Nanobody replacements at the Imm1 interface

A lone cysteine sits in a helix at this site on the immunity protein Imm1, among aromatic side chains, acidic strand residues and polar loops.

Target sequence: MSYDLAVWEGDHPVDDKDARRTFRVLCDRYVNTEVEHPPTERIAAYVAALLERWCDLTEDVDETSPWSTGPLIGEASGPFVYFPMQWSRAEEASAYAATLADSMGLVCFDPQQNRLRP

Starting nanobody: EVQLVESGGGLVQPGGSLRLSCAASGFRFRSFFTIGWVRRAPGKGEELVAYIYLSDGSTWYADSVKGRFTISADISKNTAYLQMNSLRVEDTAVYYCARGLNYGSGLSFFDYWGQGTLVTVSS

Predicted starting complex, target first:
């Protein structure tokens, strides 16, 4: 089981309902497709910053990273990244990931709680 | 258009085996998906049979099939499988493949469903 976050580049939604609508549109465009979209520079920078805090799963010899997949950049598509974290590590990892997204002017949506983060 | 197409159903005697396949199109298997099998027996509701997390390959099975059924996925082929061994008459059902993201609970866990494939276990 994993805890997931969605992070994207774009105008900040006005509320959680608007965020949910945007999340669905982005999933249809970037998840519900066979077309590959390279990540934007800002999304790639966000992923790189996450990996500065905890190394990529592909380099995690001591099993210290909270990521459930690697390489993490592989979860990014265009202005959108949707990525899983280990459930047991999710409280700390999701809080960090959400705060980081906000600091970089990105939108963070939590589909488990159906709300914007932080 | 997201599609899941099941195949491999048919008529089999009790104690026999079948392997179901679920070929996905319109999207690629990604680590954040869960793939599951749900069955509907005649005159009964839907029963979640098994699912697999694509992130780490961990699995879950209903008690009614544990030890007899094995779910697996091949990300490179965009296909999931259900190996069904030691089949019983009670396993007769239409089997549906389903995809979900990691939110929701029970059957609401799944957002896209296939059309189903019929499995009949009968002597």
């Amino acid at each position: 089981m994993s805890y997931d976050l969605a992070v994207w580049e774009g105008d900040h939604p006005v509320d959680d309902k608007d965020a949910r609508r945007t999340f669905r549109v982005l999933c249809d465009r970037y998840v519900n497709t066979e077309v590959e979209h390279p990540p934007t520079e800002r999304i790639a920078a966000y992923v790189a910053a996450l990996l500065e805090r905890w190394c990529d799963l592909t380099e995690d010899v001591d099993e210290t990273s909270p990521w459930s997949t690697g390489p993490l950049i592989g979860e990014a598509s265009g202005p959108f990244v949707y990525f899983p974290m280990q459930w047991s590590r999710a409280e700390e990892a999701s809080a960090y990931a959400a705060t980081l997204a906000d600091s970089m002017g990105l939108v963070c949506f939590d589909p488990q709680q159906n709300r914007l983060r932080p | 258009e997201v599609q899941l197409v099941e195949s491999g159903g048919g008529l089999v005697q009790p104690g026999g085996s079948l392997r179901l396949s679920c070929a996905a199109s319109g999207f690629r298997f990604r680590s954040f998906f869960t793939i599951g099998w749900v069955r509907r027996a005649p005159g009964k509701g839907e029963e979640l049979v098994a699912y697999i997390y694509l992130s780490d390959g961990s699995t879950w099975y209903a008690d009614s099939v544990k030890g007899r059924f094995t779910i697996s996925a091949d990300i490179s082929k965009n296909t999931a499988y259900l190996q069904m061994n030691s089949l019983r008459v009670e396993d007769t059902a239409v089997y549906y493949c389903a995809r979900g993201l990691n939110y929701g609970s029970g059957l609401s866990f799944f957002d896209y469903w296939g059309q189903g494939t019929l499995v009949t276990v009968s002597s």

All structures and binding effects here are computed rather than measured. Numbering runs sequentially along each chain and follows no antibody scheme. Each step alters the reference, the best binder so far, which is initially the starting nanobody.

The first step changes arginine 28 to isoleucine in CDR1, where the arginine only grazes target Thr33 and Glu34. Here the replacement sharply lowers predicted binding. No reliable pose emerges, and the arginine's sparse contacts do not explain so large a loss.

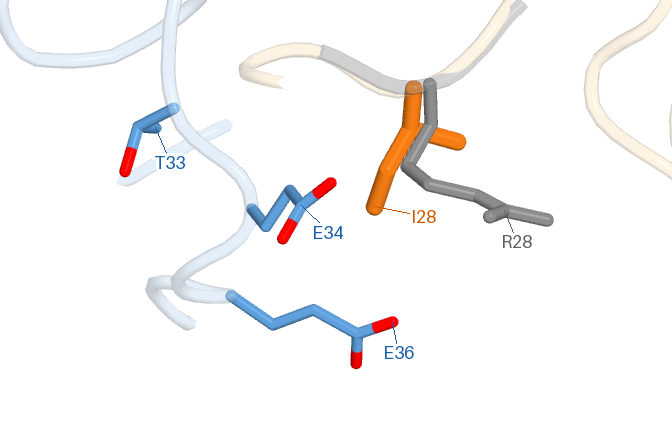
Arginine 28 to isoleucine, with the old side chain gray, the new one orange, and target Thr33, Glu34 and Glu36 blue. Each close-up shows one of several predicted models, with close polar atoms joined by dashes; the discussion ignores those that don't recur across predictions.

The next step pairs phenylalanine 27 to tryptophan in CDR1 with asparagine 102 to threonine in CDR3. The phenylalanine rests on target Asn32, and the asparagine hydrogen-bonds to target Ser2. When the pair is modeled, the complex is about as stable as before. Both contacts survive and binder Thr102 adds a bond to target Asp4, but binder Gly26 loses its backbone bond to target Thr33, perhaps offsetting the gain.

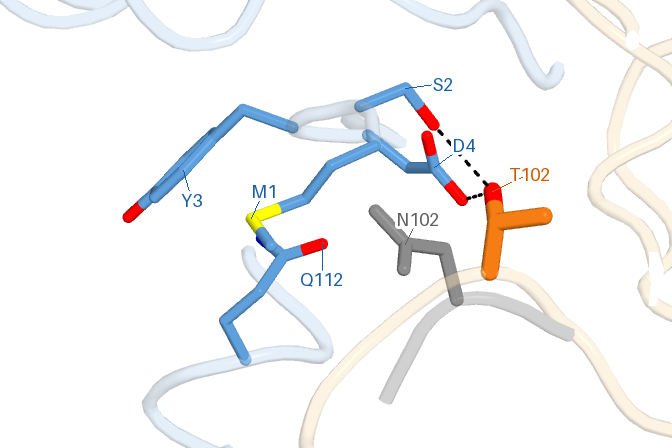
Asparagine 102 to threonine, near target Ser2 and Asp4.

Leucine 101 to glycine removes a CDR3 side chain that lies against target Tyr82. From what the model says, this likely has little effect on binding. Glycine holds no steady contact, suggesting that the leucine contributes little.

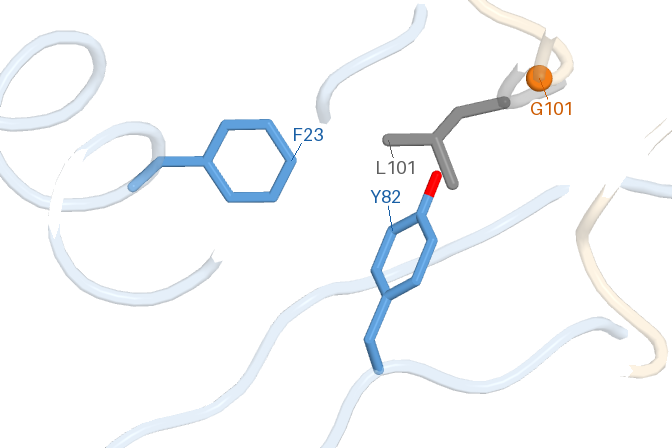
Leucine 101 to glycine, with target Phe23 and Tyr82.

Phenylalanine 27 to asparagine and asparagine 102 to lysine together alter the partners of target Asn32 and Ser2. Here the replacements lower predicted binding. The pose becomes uncertain, and either the lost ring or the long, charged lysine could be responsible.

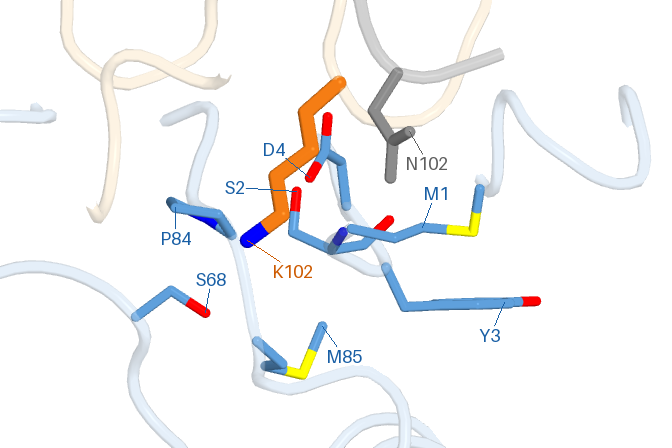
Asparagine 102 to lysine, laid onto the earlier pose near target Ser2, Asp4 and Pro84.

In CDR2, serine 55 to tyrosine enlarges a residue that just brushes target Ser68. The modeled complex is essentially unaffected in stability. The ring reaches target Leu57, Thr69 and Gly70, but binder Tyr53 leaves target Met1 and binder Arg30 loses its bond to the target Glu75 backbone, so the changes may cancel.

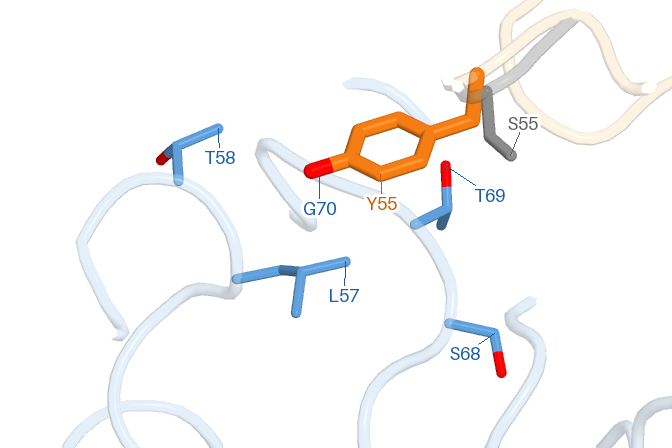
Serine 55 to tyrosine, with the old binder laid onto the new pose near target Leu57, Thr69 and Gly70.

Arginine 28 to asparagine puts a short, neutral side chain at the fringe of target Thr33 and Glu34. The model suggests that this diminishes binding. The asparagine makes equally faint contact, and binder Arg30 loses its bond to the target Glu75 backbone. Both replacements at 28 remove a positive charge, so longer-range attraction to this acidic surface may matter.

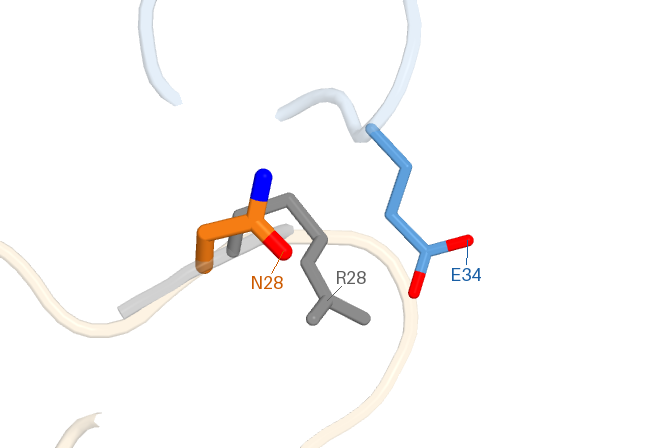
Arginine 28 to asparagine, beside target Glu34.

Leucine 101 to methionine returns to the CDR3 contact with target Tyr82. Here the replacement raises predicted binding, and this design becomes the reference. Methionine keeps that contact and reaches target Cys27, while binder Tyr103 also settles against target Tyr82. The flexible, unbranched side chain probably spans the hydrophobic surface between helix and strand better than leucine does.

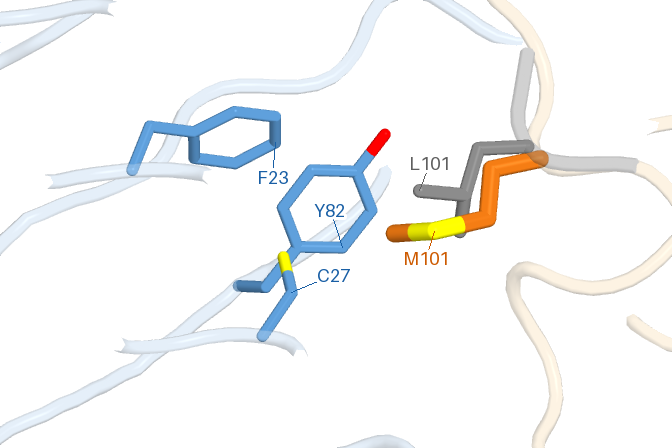
Leucine 101 to methionine, with target Phe23, Cys27 and Tyr82.

Phenylalanine 27 to asparagine now comes alone, removing the ring from target Asn32. When it is modeled, the complex is strongly destabilized. The asparagine touches target Asn32 and Thr33, but binder Tyr103 loses contact with target Tyr82 and Gln112. A small amide is probably a poor substitute for a broad ring in supporting CDR1.

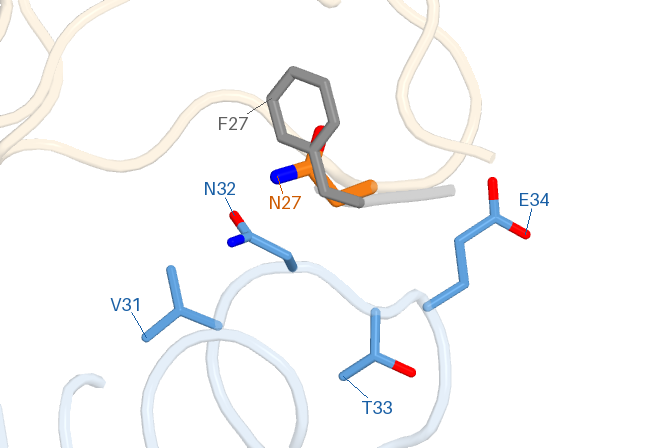
Phenylalanine 27 to asparagine, beside target Asn32 and Thr33.

Glycine 26 to histidine comes with phenylalanine 27 to tyrosine. The glycine's backbone bonds to target Thr33 and Glu34, next to the ring on target Asn32. From what the model says, the pair likely weakens binding. Tyrosine retains the ring contact, but histidine makes neither backbone bond. The loop may need glycine's conformational freedom, though neither replacement is tested alone.

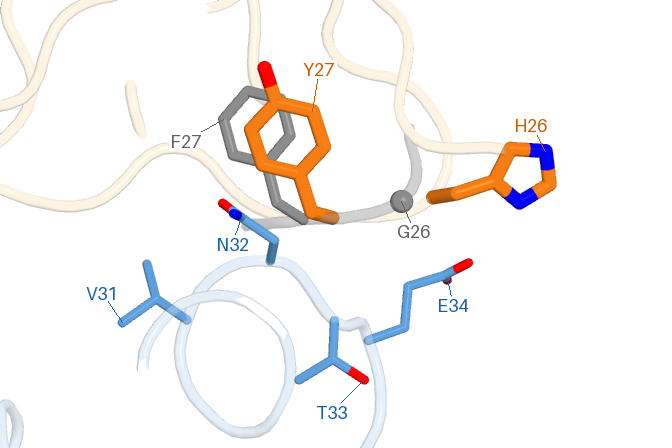
Glycine 26 to histidine and phenylalanine 27 to tyrosine, along target Val31 to Glu34.

Another step combines phenylalanine 32 to tryptophan with asparagine 102 to aspartate. The CDR1 ring sits among target Val31, Glu75 and Tyr82, and the asparagine bonds to target Ser2. Here predicted binding falls steeply. No dependable pose remains, and crowding by tryptophan or repulsion between the aspartate and target Asp4 are both plausible causes.

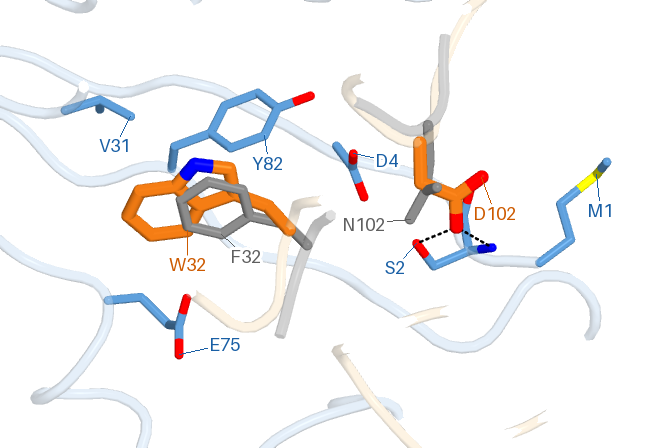
Phenylalanine 32 to tryptophan and asparagine 102 to aspartate, with target Ser2, Asp4, Val31, Glu75 and Tyr82.

Arginine 30 to glutamine and asparagine 102 to proline replace a CDR1 salt bridge partner of target Glu75 and the residue bonded to target Ser2. When both are modeled, the complex is greatly destabilized. The binder cannot be placed with confidence, possibly because of the missing charge, proline's constraint on CDR3, or both.

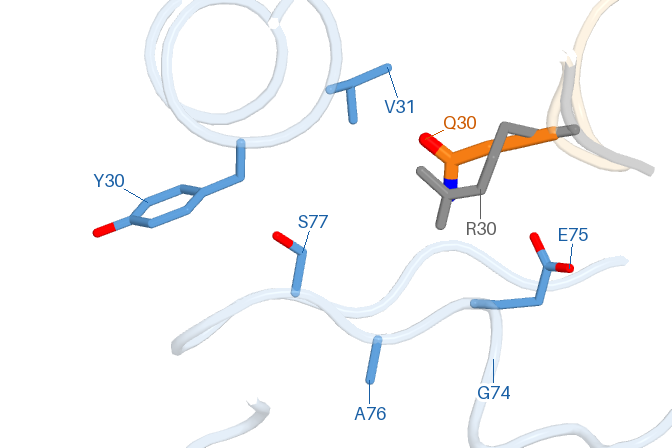
Arginine 30 to glutamine, near target Gly74 and Glu75.

Serine 55 to alanine and asparagine 102 to glycine trim two side chains, one skimming target Ser68 and the other bonded to target Ser2. The model indicates that the pair likely enhances binding, and both join Met101 in the reference. Neither new residue touches much. However, binder Met101 gains target Val31, binder Gly26 adds a bond to the target Glu34 backbone, and binder Tyr103 trades target Phe23 for Met1, while a few other contacts lapse. Glycine may let CDR3 settle more closely, but its share cannot be separated from alanine's.

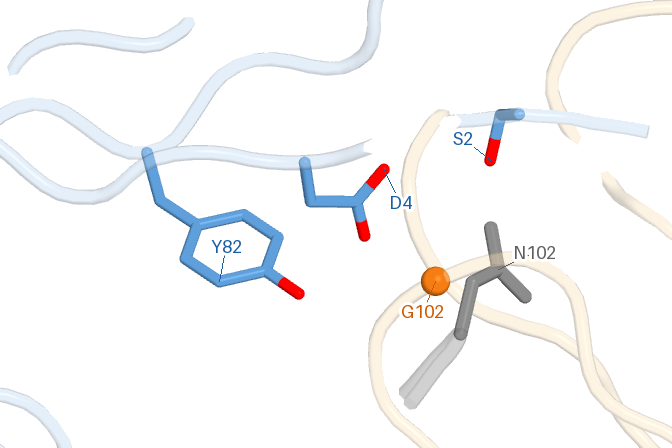
Asparagine 102 to glycine, with target Ser2, Asp4 and Tyr82.

Phenylalanine 27 to serine comes with arginine 30 to glutamine. The ring lies on target Asn32, while the arginine bonds to the target Gly74 backbone and pairs with target Glu75. Here the replacements greatly lower predicted binding. No trustworthy pose results, perhaps because CDR1 loses an aromatic contact and a salt bridge at once.

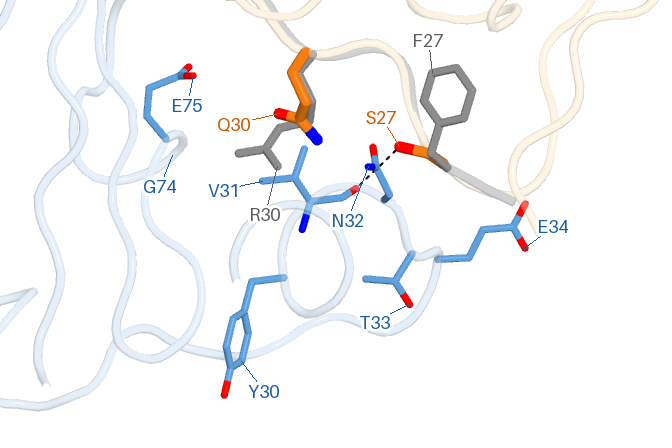
Phenylalanine 27 to serine and arginine 30 to glutamine, with target Asn32, Gly74 and Glu75.

In CDR3, arginine 99 to glutamine accompanies tyrosine 103 to leucine. The arginine hydrogen-bonds to target Asn32, and the tyrosine lies against target Met1 and Ser2, bonding to the latter through its backbone. The modeled complex is severely destabilized. With no reliable pose the cause is uncertain, though glutamine may be too short to keep the arginine's bond.

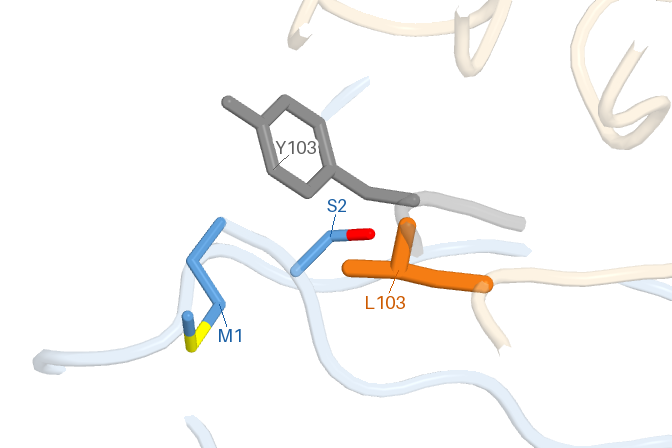
Tyrosine 103 to leucine, beside target Met1 and Ser2.

Methionine 101 to leucine restores the original residue where methionine touches target Cys27, Val31 and Tyr82. From what the model says, this likely diminishes binding a great deal. Leucine contacts target Phe23, Cys27 and Tyr82 but misses Val31, and binder Gly26 loses its backbone bond to target Thr33. The branched shape may seat the binder less well despite ample contact.

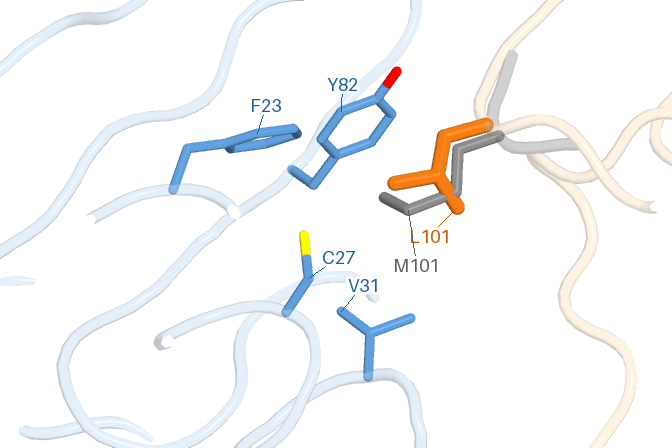
Methionine 101 to leucine, with target Phe23, Cys27, Val31 and Tyr82.

Tyrosine 103 to leucine is then made alone, at the contact with target Met1 and Ser2. Here predicted binding holds steady, and the reference stays. Leucine preserves both contacts and the backbone bond, so the ring appears dispensable. This points to arginine 99 to glutamine as the likely source of the earlier pair's loss.

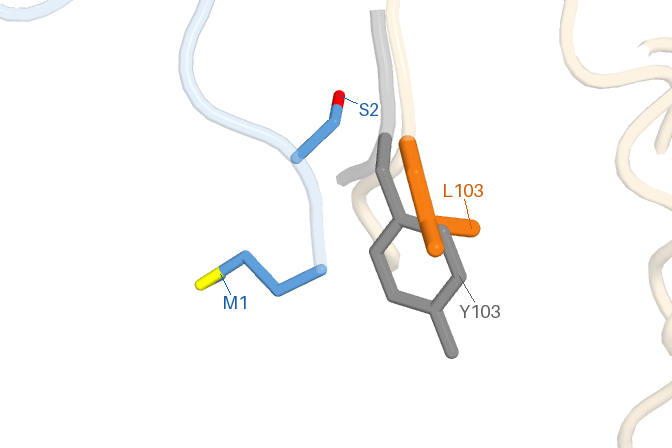
Tyrosine 103 to leucine, with target Met1 and Ser2.

Threonine 34 to valine, at a CDR1 position without steady target contact, is combined with methionine 101 to leucine, facing target Cys27, Val31 and Tyr82. When the pair is modeled, the complex is destabilized. Valine makes no lasting contact and leucine keeps only target Tyr82, consistent with a preference for methionine. The contacts do not explain why the loss is milder than with leucine alone.

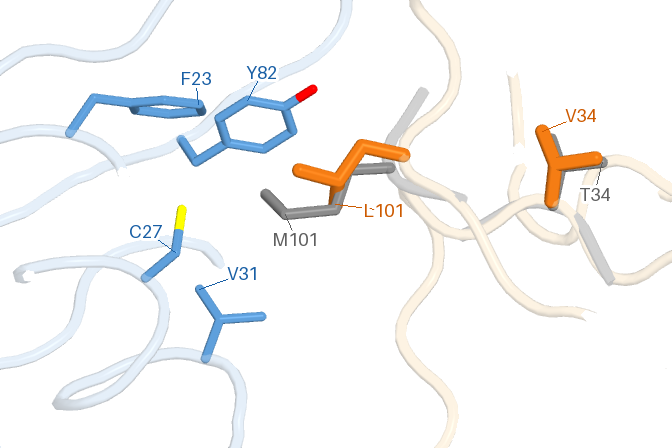
Methionine 101 to leucine and threonine 34 to valine, with target Phe23, Cys27, Val31 and Tyr82.

The best design carries serine 55 to alanine, leucine 101 to methionine and asparagine 102 to glycine. It is predicted to bind far better than the start, with a confidently modeled interface.

Final sequence: EVQLVESGGGLVQPGGSLRLSCAASGFRFRSFFTIGWVRRAPGKGEELVAYIYLADGSTWYADSVKGRFTISADISKNTAYLQMNSLRVEDTAVYYCARGMGYGSGLSFFDYWGQGTLVTVSS

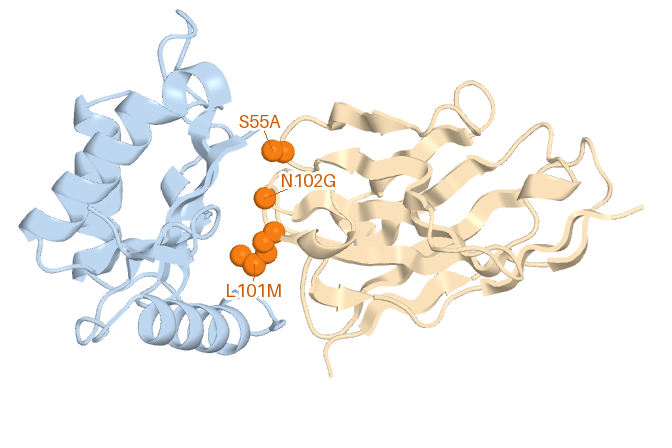
The whole final complex, with the target pale blue, the binder pale orange and side chains that differ from the start as orange spheres.

The predictions favor a binder that covers the target's Cys27, Val31 and Tyr82 patch with a flexible methionine at 101, supported by phenylalanines at 32 and 33. Along the target loop from Asn32 to Glu34, they favor the backbone bonds of binder Gly26, a large ring at 27 and arginine at 99. Binder Arg30 supplies the salt bridge to target Glu75, although it is only ever replaced alongside another residue, and binder Arg28 seems worth keeping despite its scant contact. Alanine at 55 and glycine at 102 are favored as a pair, while 103 accepts tyrosine or leucine against target Met1 and Ser2. The predictions argue against removing these arginines, placing a small polar residue at 27, or returning 101 to leucine.